# Mutational analysis of a nanobody designed against a bacterial SnoaL-like domain-containing protein

Target, a bacterial SnoaL-like domain-containing protein: MLDAEKRALIERYVRAYNDFNVDAMLATLAPDIRFENYAGEQLTVDSDGIDAFRRLAEQAAAHFRQREQRLLSVSIGPKAALTRVAYRGVLAGPSGDYRSGTVIELEGTTEFTFASGLIAKIVDCS

Starting nanobody, numbered sequentially along the chain: EVQLVESGGGLVQAGDSLRLSCTASGRTSSIYYTAWFRQAPGKEREFVSVISARNGGTDYADSVRGRFSISADSAKNTVYLQMNSLKPEDTAVYYCAVATTYVPIGLVKGGIGLHWGQGTQVTVSS

Co-folded model of the target and the binder:
């Protein structure tokens, strides 16, 4: 893949995320997509395959009524891209100790790996 | 639903150890994370530690790293917080909390997506 194609694919994924469009997110992913979430160097959650990814994506989205990933930087290498991301979310409603409308902001990194013209692996670190 | 019972709090001297327990009941197979938070008088609730029920990955607040250790006994649906080298500054109500739907770990450390226990008092006298 050309660097421009990798960038365009990442931008499609992020736009779909921001639009709460899980189907459009999945359209950028390989059927055997690998997902990993790290706290520092500690793996906390992972999934294999498009069906498992959909379940995680739907659960995460349900916490928010608004959300935005904003790409702060994109560094593209031969097989992977590393992004720095500013995240903003507005909580969907009260649940336990949560108040509806609370704004959450944080920064993290996402690594994207590509295969066959699609995103094959996503590694979120925060 | 998931119900949480914390135990093991008490009054100790500086330098002592305590072990807190958090036992979960109900739909425990849905748990992604178990976390400990604490709240000292006049302060906001703060993150202490988290363990993933999926991959065993852990994280700690810097103020307790190296002194506190989180672990799980899945057969007992129990998560432990071993607190060594206790300081007066560790005095707080300690809360167990669980995430029963996926939420990125960075949000969990901010207290997002959690069901909370009732808390257990830990008092460390000088």
């Amino acid at each position: 893949m050309l660097d421009a194609e990798k960038r365009a694919l990442i931008e499609r994924y992020v736009r779909a995320y921001n639009d709460f469009n899980v189907d459009a997110m999945l359209a950028t992913l390989a059927p055997d997509i690998r997902f990993e979430n790290y706290a520092g160097e500690q793996l906390t959650v992972d999934s294999d395959g498009i069906d498992a990814f959909r379940r995680l994506a739907e659960q995460a989205a349900a916490h928010f009524r608004q959300r935005e990933q904003r790409l702060l930087s994109v560094s593209i290498g031969p097989k992977a891209a590393l992004t720095r991301v500013a995240y903003r979310g507005v909580l969907a409603g009260p649940s336990g100790d949560y108040r509806s409308g609370t704004v959450i902001e944080l920064e993290g990194t996402t690594e994207f790996t590509f295969a066959s013209g699609l995103i094959a692996k996503i590694v979120d670190c925060s | 639903e998931v119900q949480l019972v914390e135990s093991g709090g008490g009054l100790v001297q500086a330098g002592d150890s305590l072990r807190l327990s958090c036992t979960a009941s109900g739909r425990t197979s849905s748990i992604y994370y178990t976390a400990w938070f604490r709240q000292a008088p006049g302060k906001e609730r703060e993150f202490v530690s988290v363990i993933s029920a999926r991959n065993g990955g852990t994280d700690y607040a810097d103020s307790v790293r190296g002194r506190f250790s989180i672990s799980a006994d899945s057969a007992k649906n129990t998560v432990y917080l071993q607190m060594n080298s206790l300081k007066p500054e560790d005095t707080a109500v300690y809360y167990c909390a669980v995430a029963t739907t996926y939420v990125p770990i960075g949000l969990v450390k901010g207290g997002i997506g959690l069901h909370w226990g009732q808390g257990t008092q830990v008092t460390v006298s000088s």

All structures and effects on binding described here are computed predictions, not experimental measurements.

1. The binder mutation L107→F, in CDR3, makes the modelled interaction much weaker than in the starting design, which remains the template. The leucine rests against target F64 and L106, whereas the phenylalanine variant cannot be placed reliably on the target. Both side chains are hydrophobic, so the likely problem is shape: a broad, rigid ring may not fit where a branched aliphatic group does.

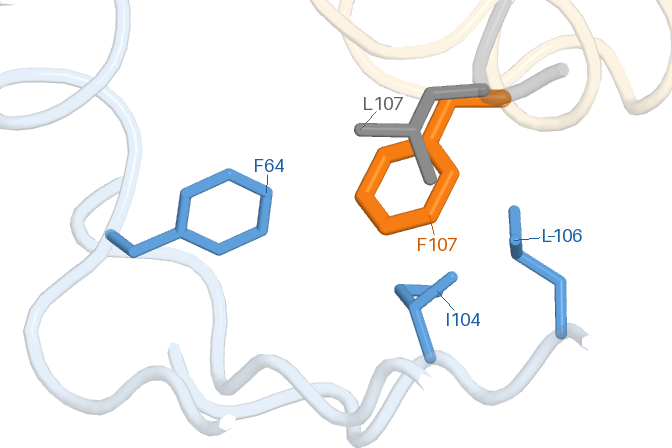
L107→F is shown beside target F64, I104 and L106, with the old side chain in gray, the new one in orange and target residues in blue. Throughout, dashed lines are the polar contacts of just the one model drawn; some don't hold up in repeat predictions, and the text doesn't count them.

2. With Y33→K, T58→D, T101→V and G113→S together, the modelled interface deteriorates sharply, and no dependable binding geometry emerges. In the template, binder Y33 lies against target T44 and V45 and hydrogen-bonds to N37 and T44, an arrangement lysine is unlikely to reproduce. Binder T101 contacts target Q59 and hydrogen-bonds to H63, and valine keeps its shape but lacks its hydroxyl. Binder T58 and G113 only graze target Q42 and H63, respectively. The lost ring and hydroxyls are plausible causes, but the effects cannot be separated.

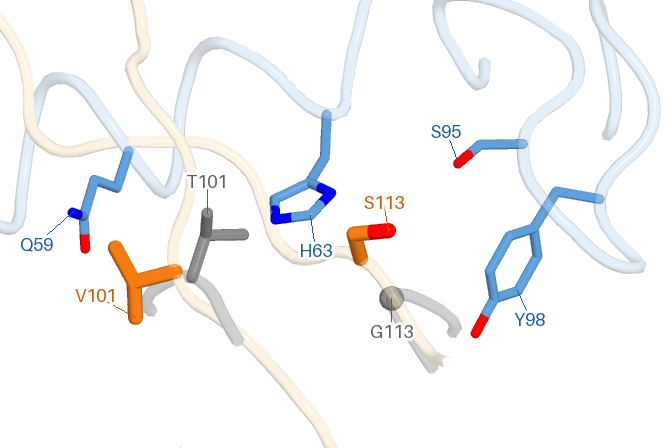
T101→V and G113→S are overlaid on the template's pose, near target Q59, H63, S95 and Y98.

3. L114→I, in CDR3, greatly weakens the modelled interaction and leaves the binder's position uncertain. The leucine has no persistent contact with the target, so the contacts do not explain this result. Isoleucine branches closer to the backbone and might disturb the conformation of the loop that carries much of the interface.

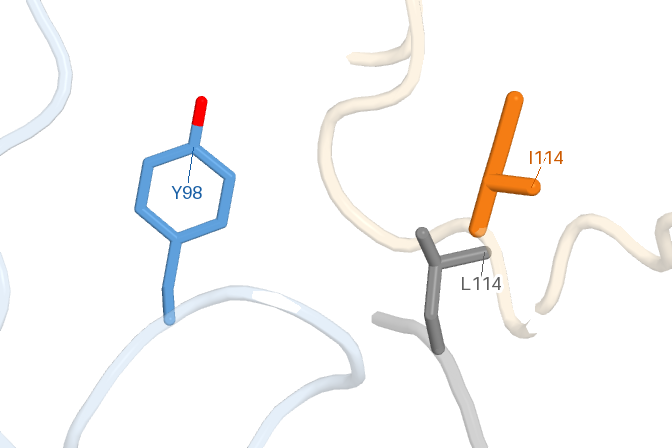
L114→I is shown with target Y98.

4. The modelled interface also deteriorates severely with D59→G, in CDR2, for which no reliable complex is predicted. The binder's aspartate sits against target A39. Glycine removes that contact surface and makes the backbone more flexible, and either change could contribute. The starting design is still the template.

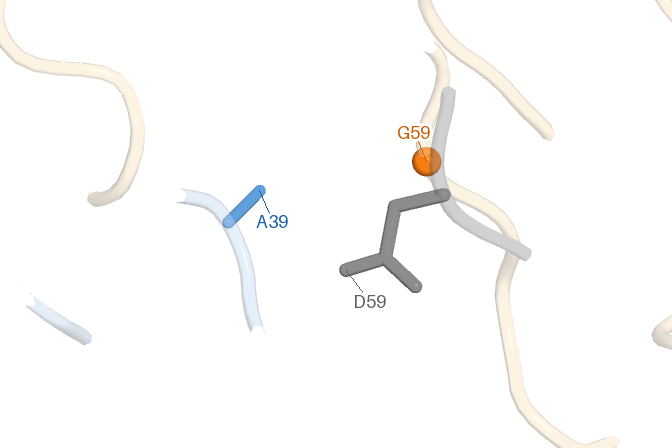
D59→G is shown next to target A39.

5. G110→Q, in CDR3, strengthens the modelled interaction, and the variant becomes the template. The glycine has no lasting contact with the target. After the mutation, the backbone at this position hydrogen-bonds to target Y98, and the glutamine side chain hydrogen-bonds to the backbone of target E105. Elsewhere, the backbone of binder T58 gains a bond to target Q42. Glutamine's long, neutral side chain suits an exposed strand backbone, and the gain probably reflects a new anchor for a previously unattached part of the loop.

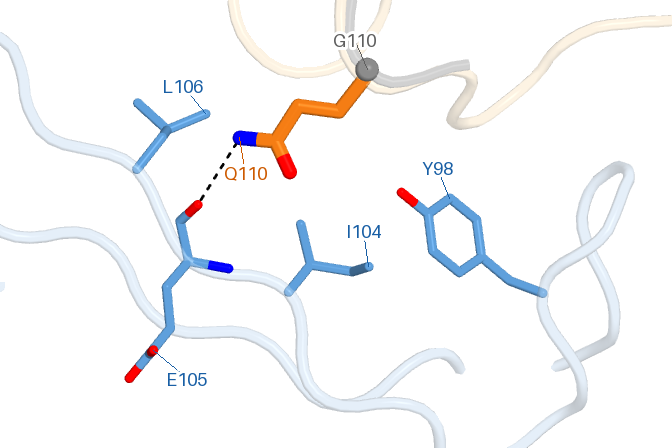
G110→Q is shown with target Y98, I104, E105 and L106.

6. R54→K, in CDR2, leaves the modelled interaction essentially unchanged, and the template keeps its arginine. That residue brushes target T44 and V45, while lysine brushes only T44. Exchanging one long, positively charged side chain for another seems to matter little at so peripheral a position.

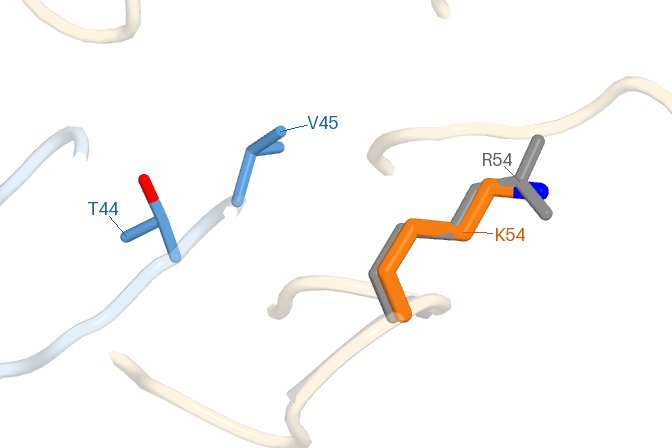
R54→K is shown alongside target T44 and V45.

7. Combining Y32→L, Y33→H, S52→D and L114→F gives a far weaker modelled interaction, without a trustworthy pose. Binder Y32 normally contacts target L56 and hydrogen-bonds to Q59, but a leucine side chain cannot form such a bond. Binder Y33 covers target T44 and V45 and bonds to T44, which the shorter histidine may not reach. Binder S52 touches T44 and bonds to its backbone, where a charged aspartate could be poorly accommodated. Binder L114 has only marginal contact with target S95. Several polar contacts are at risk together, and no single mutation can be blamed.

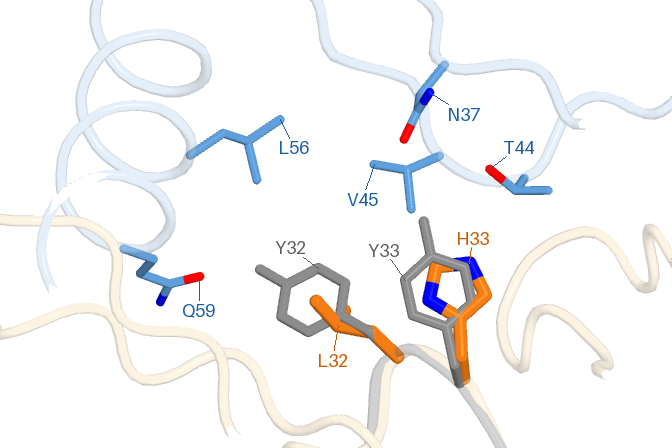
Y33→H and Y32→L are superimposed on the template's pose, with target N37, T44, V45, L56 and Q59.

8. Under T58→Y, Y102→R, L107→T and I112→E, the modelled interface deteriorates drastically and the docking becomes unreliable. In the template, binder Y102 nestles among target F35, V45, L56, Q59 and A60, hydrogen-bonding to N37 through its side chain and to Q59 through its backbone. Binder L107 meets target F64 and L106, and binder I112 meets L91, Y98 and I104. The variant thus brings charged or polar groups to largely hydrophobic surfaces, where shedding water is probably costly. The bond from binder T58 to target Q42 uses the backbone and could in principle survive. The individual contributions remain unresolved.

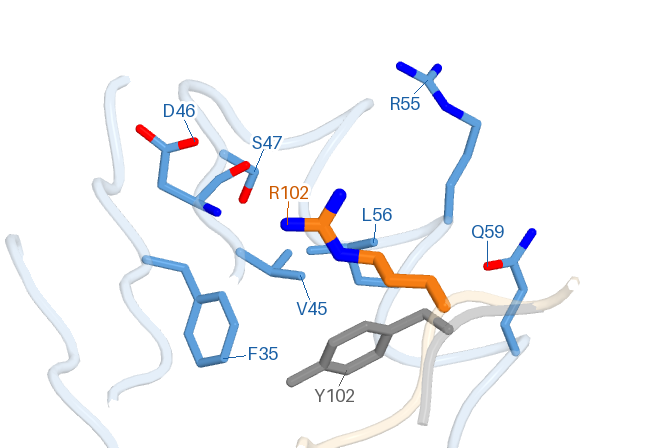
Y102→R is placed on the template's pose, among target residues including F35, V45, L56 and Q59.

9. L107→G on its own makes the modelled interaction much weaker, and the prediction no longer settles on a credible complex. Glycine has no side chain to cover target F64 and L106, and it may also loosen the loop. Together with step 1, this suggests that the site needs filling but has little tolerance for a larger ring.

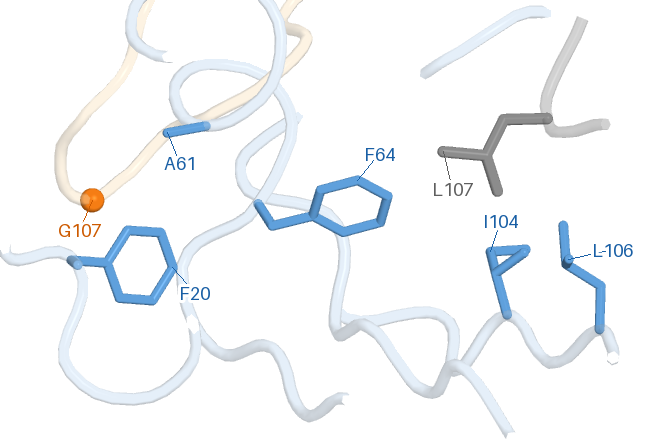
L107→G is overlaid on the template's pose, near target F20, A61, F64, I104 and L106.

10. The modelled interaction gets weaker with I105→F, in CDR3, and the mutation is not retained. Phenylalanine preserves the backbone hydrogen bond to target N37 and the contact with A39, but loses the isoleucine's close side-chain fit against N37. The bonds from binder Y33 to target T44 and from binder T58 to target Q42 also disappear, although the backbone of binder Y102 gains one to target H63. The ring may shift the binder slightly away from this stretch of the target's strands.

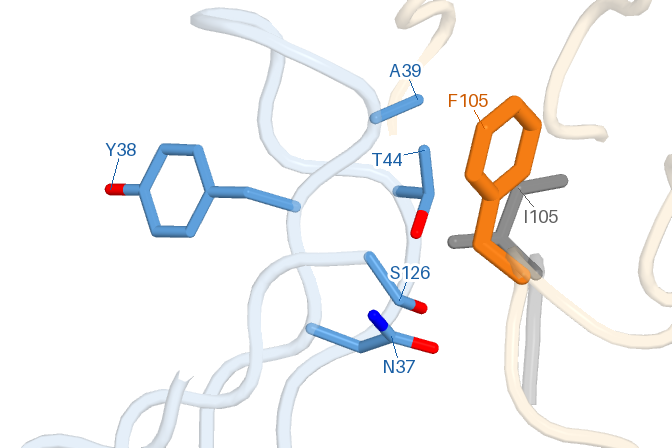
I105→F is shown with target N37, Y38, A39, T44 and S126.

11. With G111→N, in CDR3, the modelled interface improves, and this variant becomes the template. The glycine's backbone hydrogen bond to target S95 gives way to light contact between the asparagine and the target loop from S95 to Y98. Farther off, binder G57 and target L43 form a bond between their backbones, and binder Y33 switches its hydrogen bond from target T44 to N37. The local contacts do not readily explain the gain, which may come from a small adjustment of the whole binder.

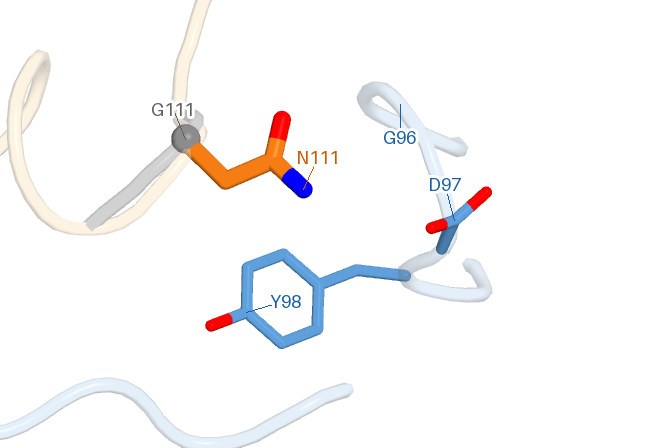
G111→N is shown beside target G96, D97 and Y98.

12. R54→H, N55→Q, G106→Y and L107→V together weaken the modelled interaction greatly, leaving no well-defined placement. Binder R54 is peripheral, but N55 lies against target L43 and T44 and bonds to the backbone of V45, a geometry that the longer glutamine might overshoot. Binder G106 bonds through its backbone to target S126, where tyrosine would add considerable bulk. Binder L107 now contacts target Y87 as well as F64 and L106, and valine may be too short to reach them all. Any of these changes could contribute.

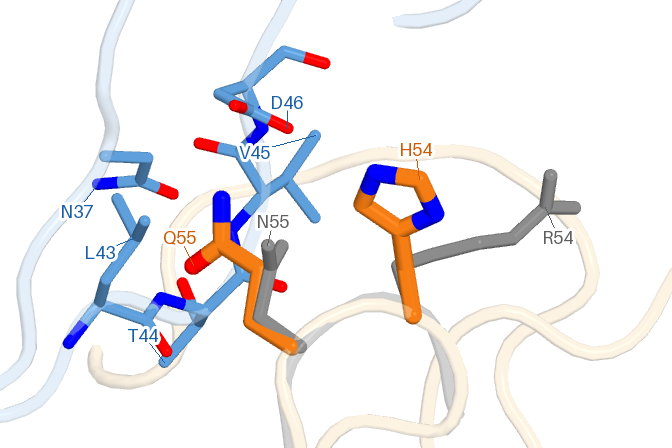
N55→Q and R54→H are mapped onto the template's pose, with target N37 and L43 to D46.

13. G106→R alone causes the modelled interface to deteriorate markedly. The arginine lies against target L106 and S126, but the glycine's backbone hydrogen bond to S126 is gone. Binder Q110 also loses its bond to the backbone of target E105 and instead touches L106. The added contacts evidently do not compensate. Glycine probably allows a close backbone approach, or a loop conformation, that a large side chain prevents.

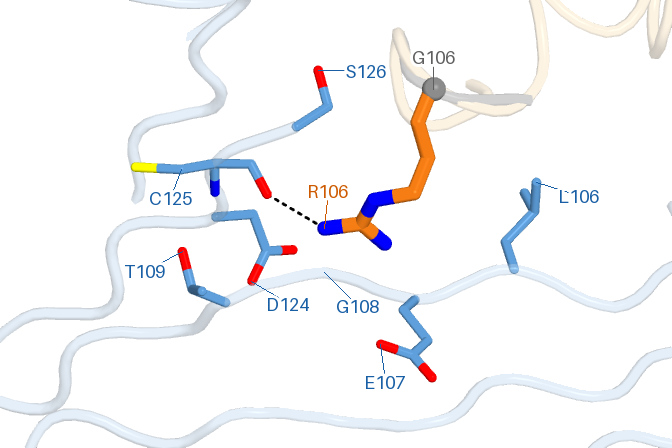
G106→R is shown among target residues including L106, E107, D124 and S126.

14. The modelled interaction holds roughly steady with P104→G, in CDR3, so the template from step 11 stands. Proline makes slight contact with target N37 and A60, and glycine only with N37. Binder Y33 regains its hydrogen bond to target T44, while binder T101 no longer rests against target Q59. These small changes may offset each other, and the proline's rigidity appears dispensable.

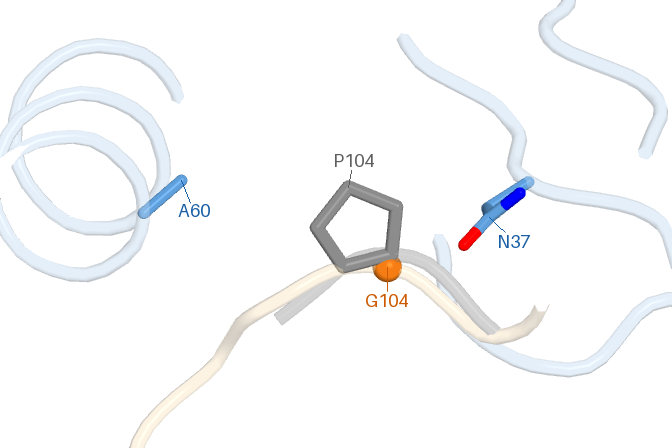
P104→G is shown with target N37 and A60.

15. The set T58→D, T101→I, G106→R and L107→I yields a much weaker modelled interaction and no convincing pose. G106→R is damaging by itself in step 13 and could account for much of the loss. In addition, isoleucine at binder position 101 lacks a hydroxyl to bond with target H63, and at 107 it presents a different shape to target F64, Y87 and L106. Aspartate at 58 adds a charge beside the backbone bond to target Q42. None of these other mutations is tested alone.

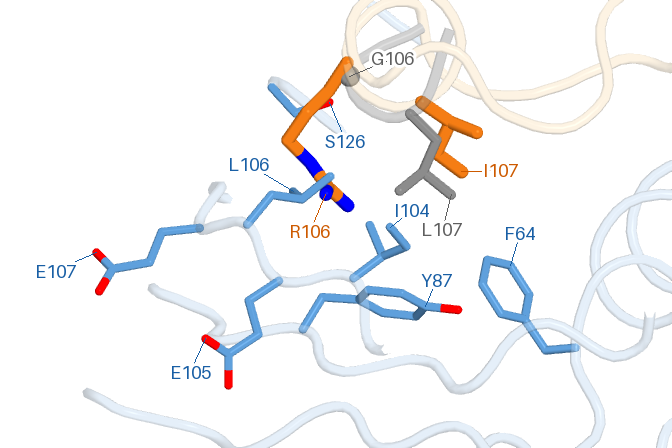
L107→I and G106→R are overlaid on the template's pose, near target residues including F64, Y87, L106 and S126.

16. With P104→G, Q110→L, N111→G and I112→V, all in CDR3, the modelled interface improves, and the variant becomes the template. Binder L110 keeps the backbone hydrogen bond to target Y98 and trades glutamine's bond to the E105 backbone for hydrophobic contact with target L106. The smaller V112 still reaches target L91, Y98 and I104. Binder G104 only skims target N37, and position 111, restored to glycine, lightly touches S95 and Y98. Binder Y33 bonds to target T44 again, as it does with P104→G alone, which brings no gain. The new leucine contact is a plausible source of the improvement, but only the combination is shown to help.

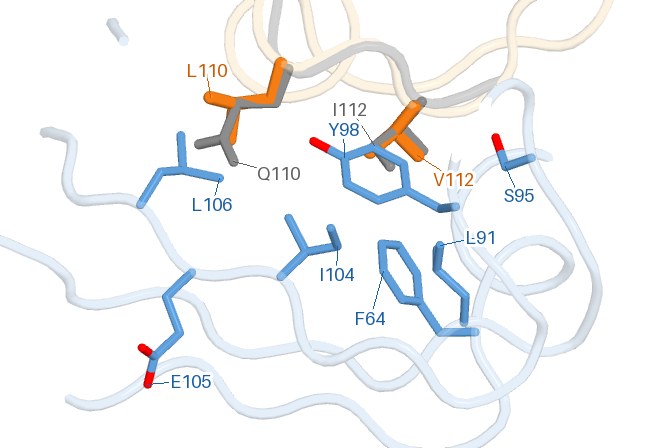
I112→V and Q110→L are shown with target residues including L91, Y98, I104, E105 and L106.

17. Y33→S, T58→H, V103→L and L110→V make the modelled interaction far weaker, and the template is unchanged. Serine at binder position 33 loses the tyrosine's contacts with target T44 and V45, including the hydrogen bond to T44. Nearby, binder N55 loses its contact with target L43 and its bond to the V45 backbone. Valine at 110 keeps the backbone bond to target Y98 but no longer reaches L106. Binder H58 and L103 preserve the contacts with target Q42 and H63, respectively. The shortened side chains at 33 and 110 are therefore the likeliest causes, though neither is isolated.

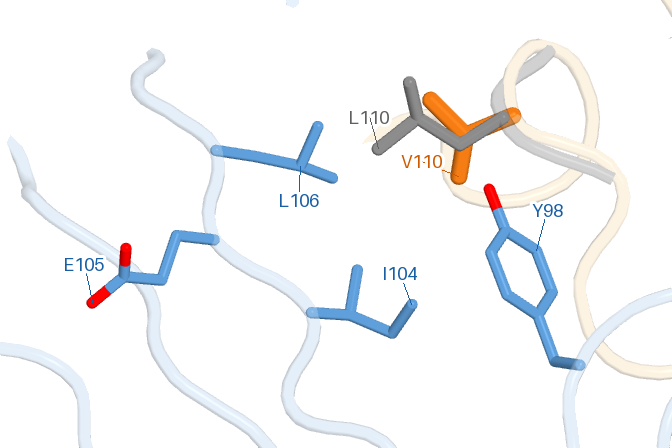
L110→V is shown with target Y98, I104, E105 and L106.

The best design overall comes from step 16. It differs from the start by P104→G, G110→L and I112→V, and its modelled interaction is much stronger, with a confidently predicted interface.

Final nanobody: EVQLVESGGGLVQAGDSLRLSCTASGRTSSIYYTAWFRQAPGKEREFVSVISARNGGTDYADSVRGRFSISADSAKNTVYLQMNSLKPEDTAVYYCAVATTYVGIGLVKLGVGLHWGQGTQVTVSS

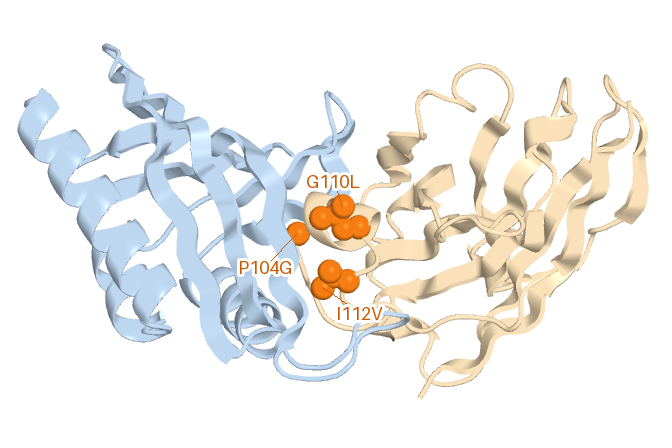
The final complex is shown with the target in pale blue, the binder in pale orange and the side chains that differ from the start as orange spheres.

For this target, the predictions favor a binder whose CDR3 combines closely fitted hydrophobic side chains with backbone hydrogen bonds. Binder Y102 supplies a ring for the surface around target F35, V45 and L56, and a hydroxyl for N37. Leucine at 107 suits target F64 and L106, and isoleucine is preferred to phenylalanine at 105, beside N37 and A39. Glycine at 106 allows the backbone to bond to target S126. Position 110 does better with a side chain long enough to reach the target strand, either glutamine toward E105 or, in the best combination, leucine toward L106. Valine or isoleucine at 112 covers target L91, Y98 and I104.

Around this core, the favored designs keep binder Y33, S52 and N55 for hydrogen bonding along target T44 to D46. They also keep the hydroxyls of Y32 and T101 for target Q59 and H63, and the salt bridge from framework R45 to target D97. Support for these residues, as for Y102, rests on modelled contacts and at most on combined mutations. Lysine at 54 and glycine at 104 are tolerated. The predictions argue against aromatic rings at 105 or 107, arginine at 106, glycine at 59 or 107, isoleucine at 114 and, less directly, charged side chains facing the target's hydrophobic patches.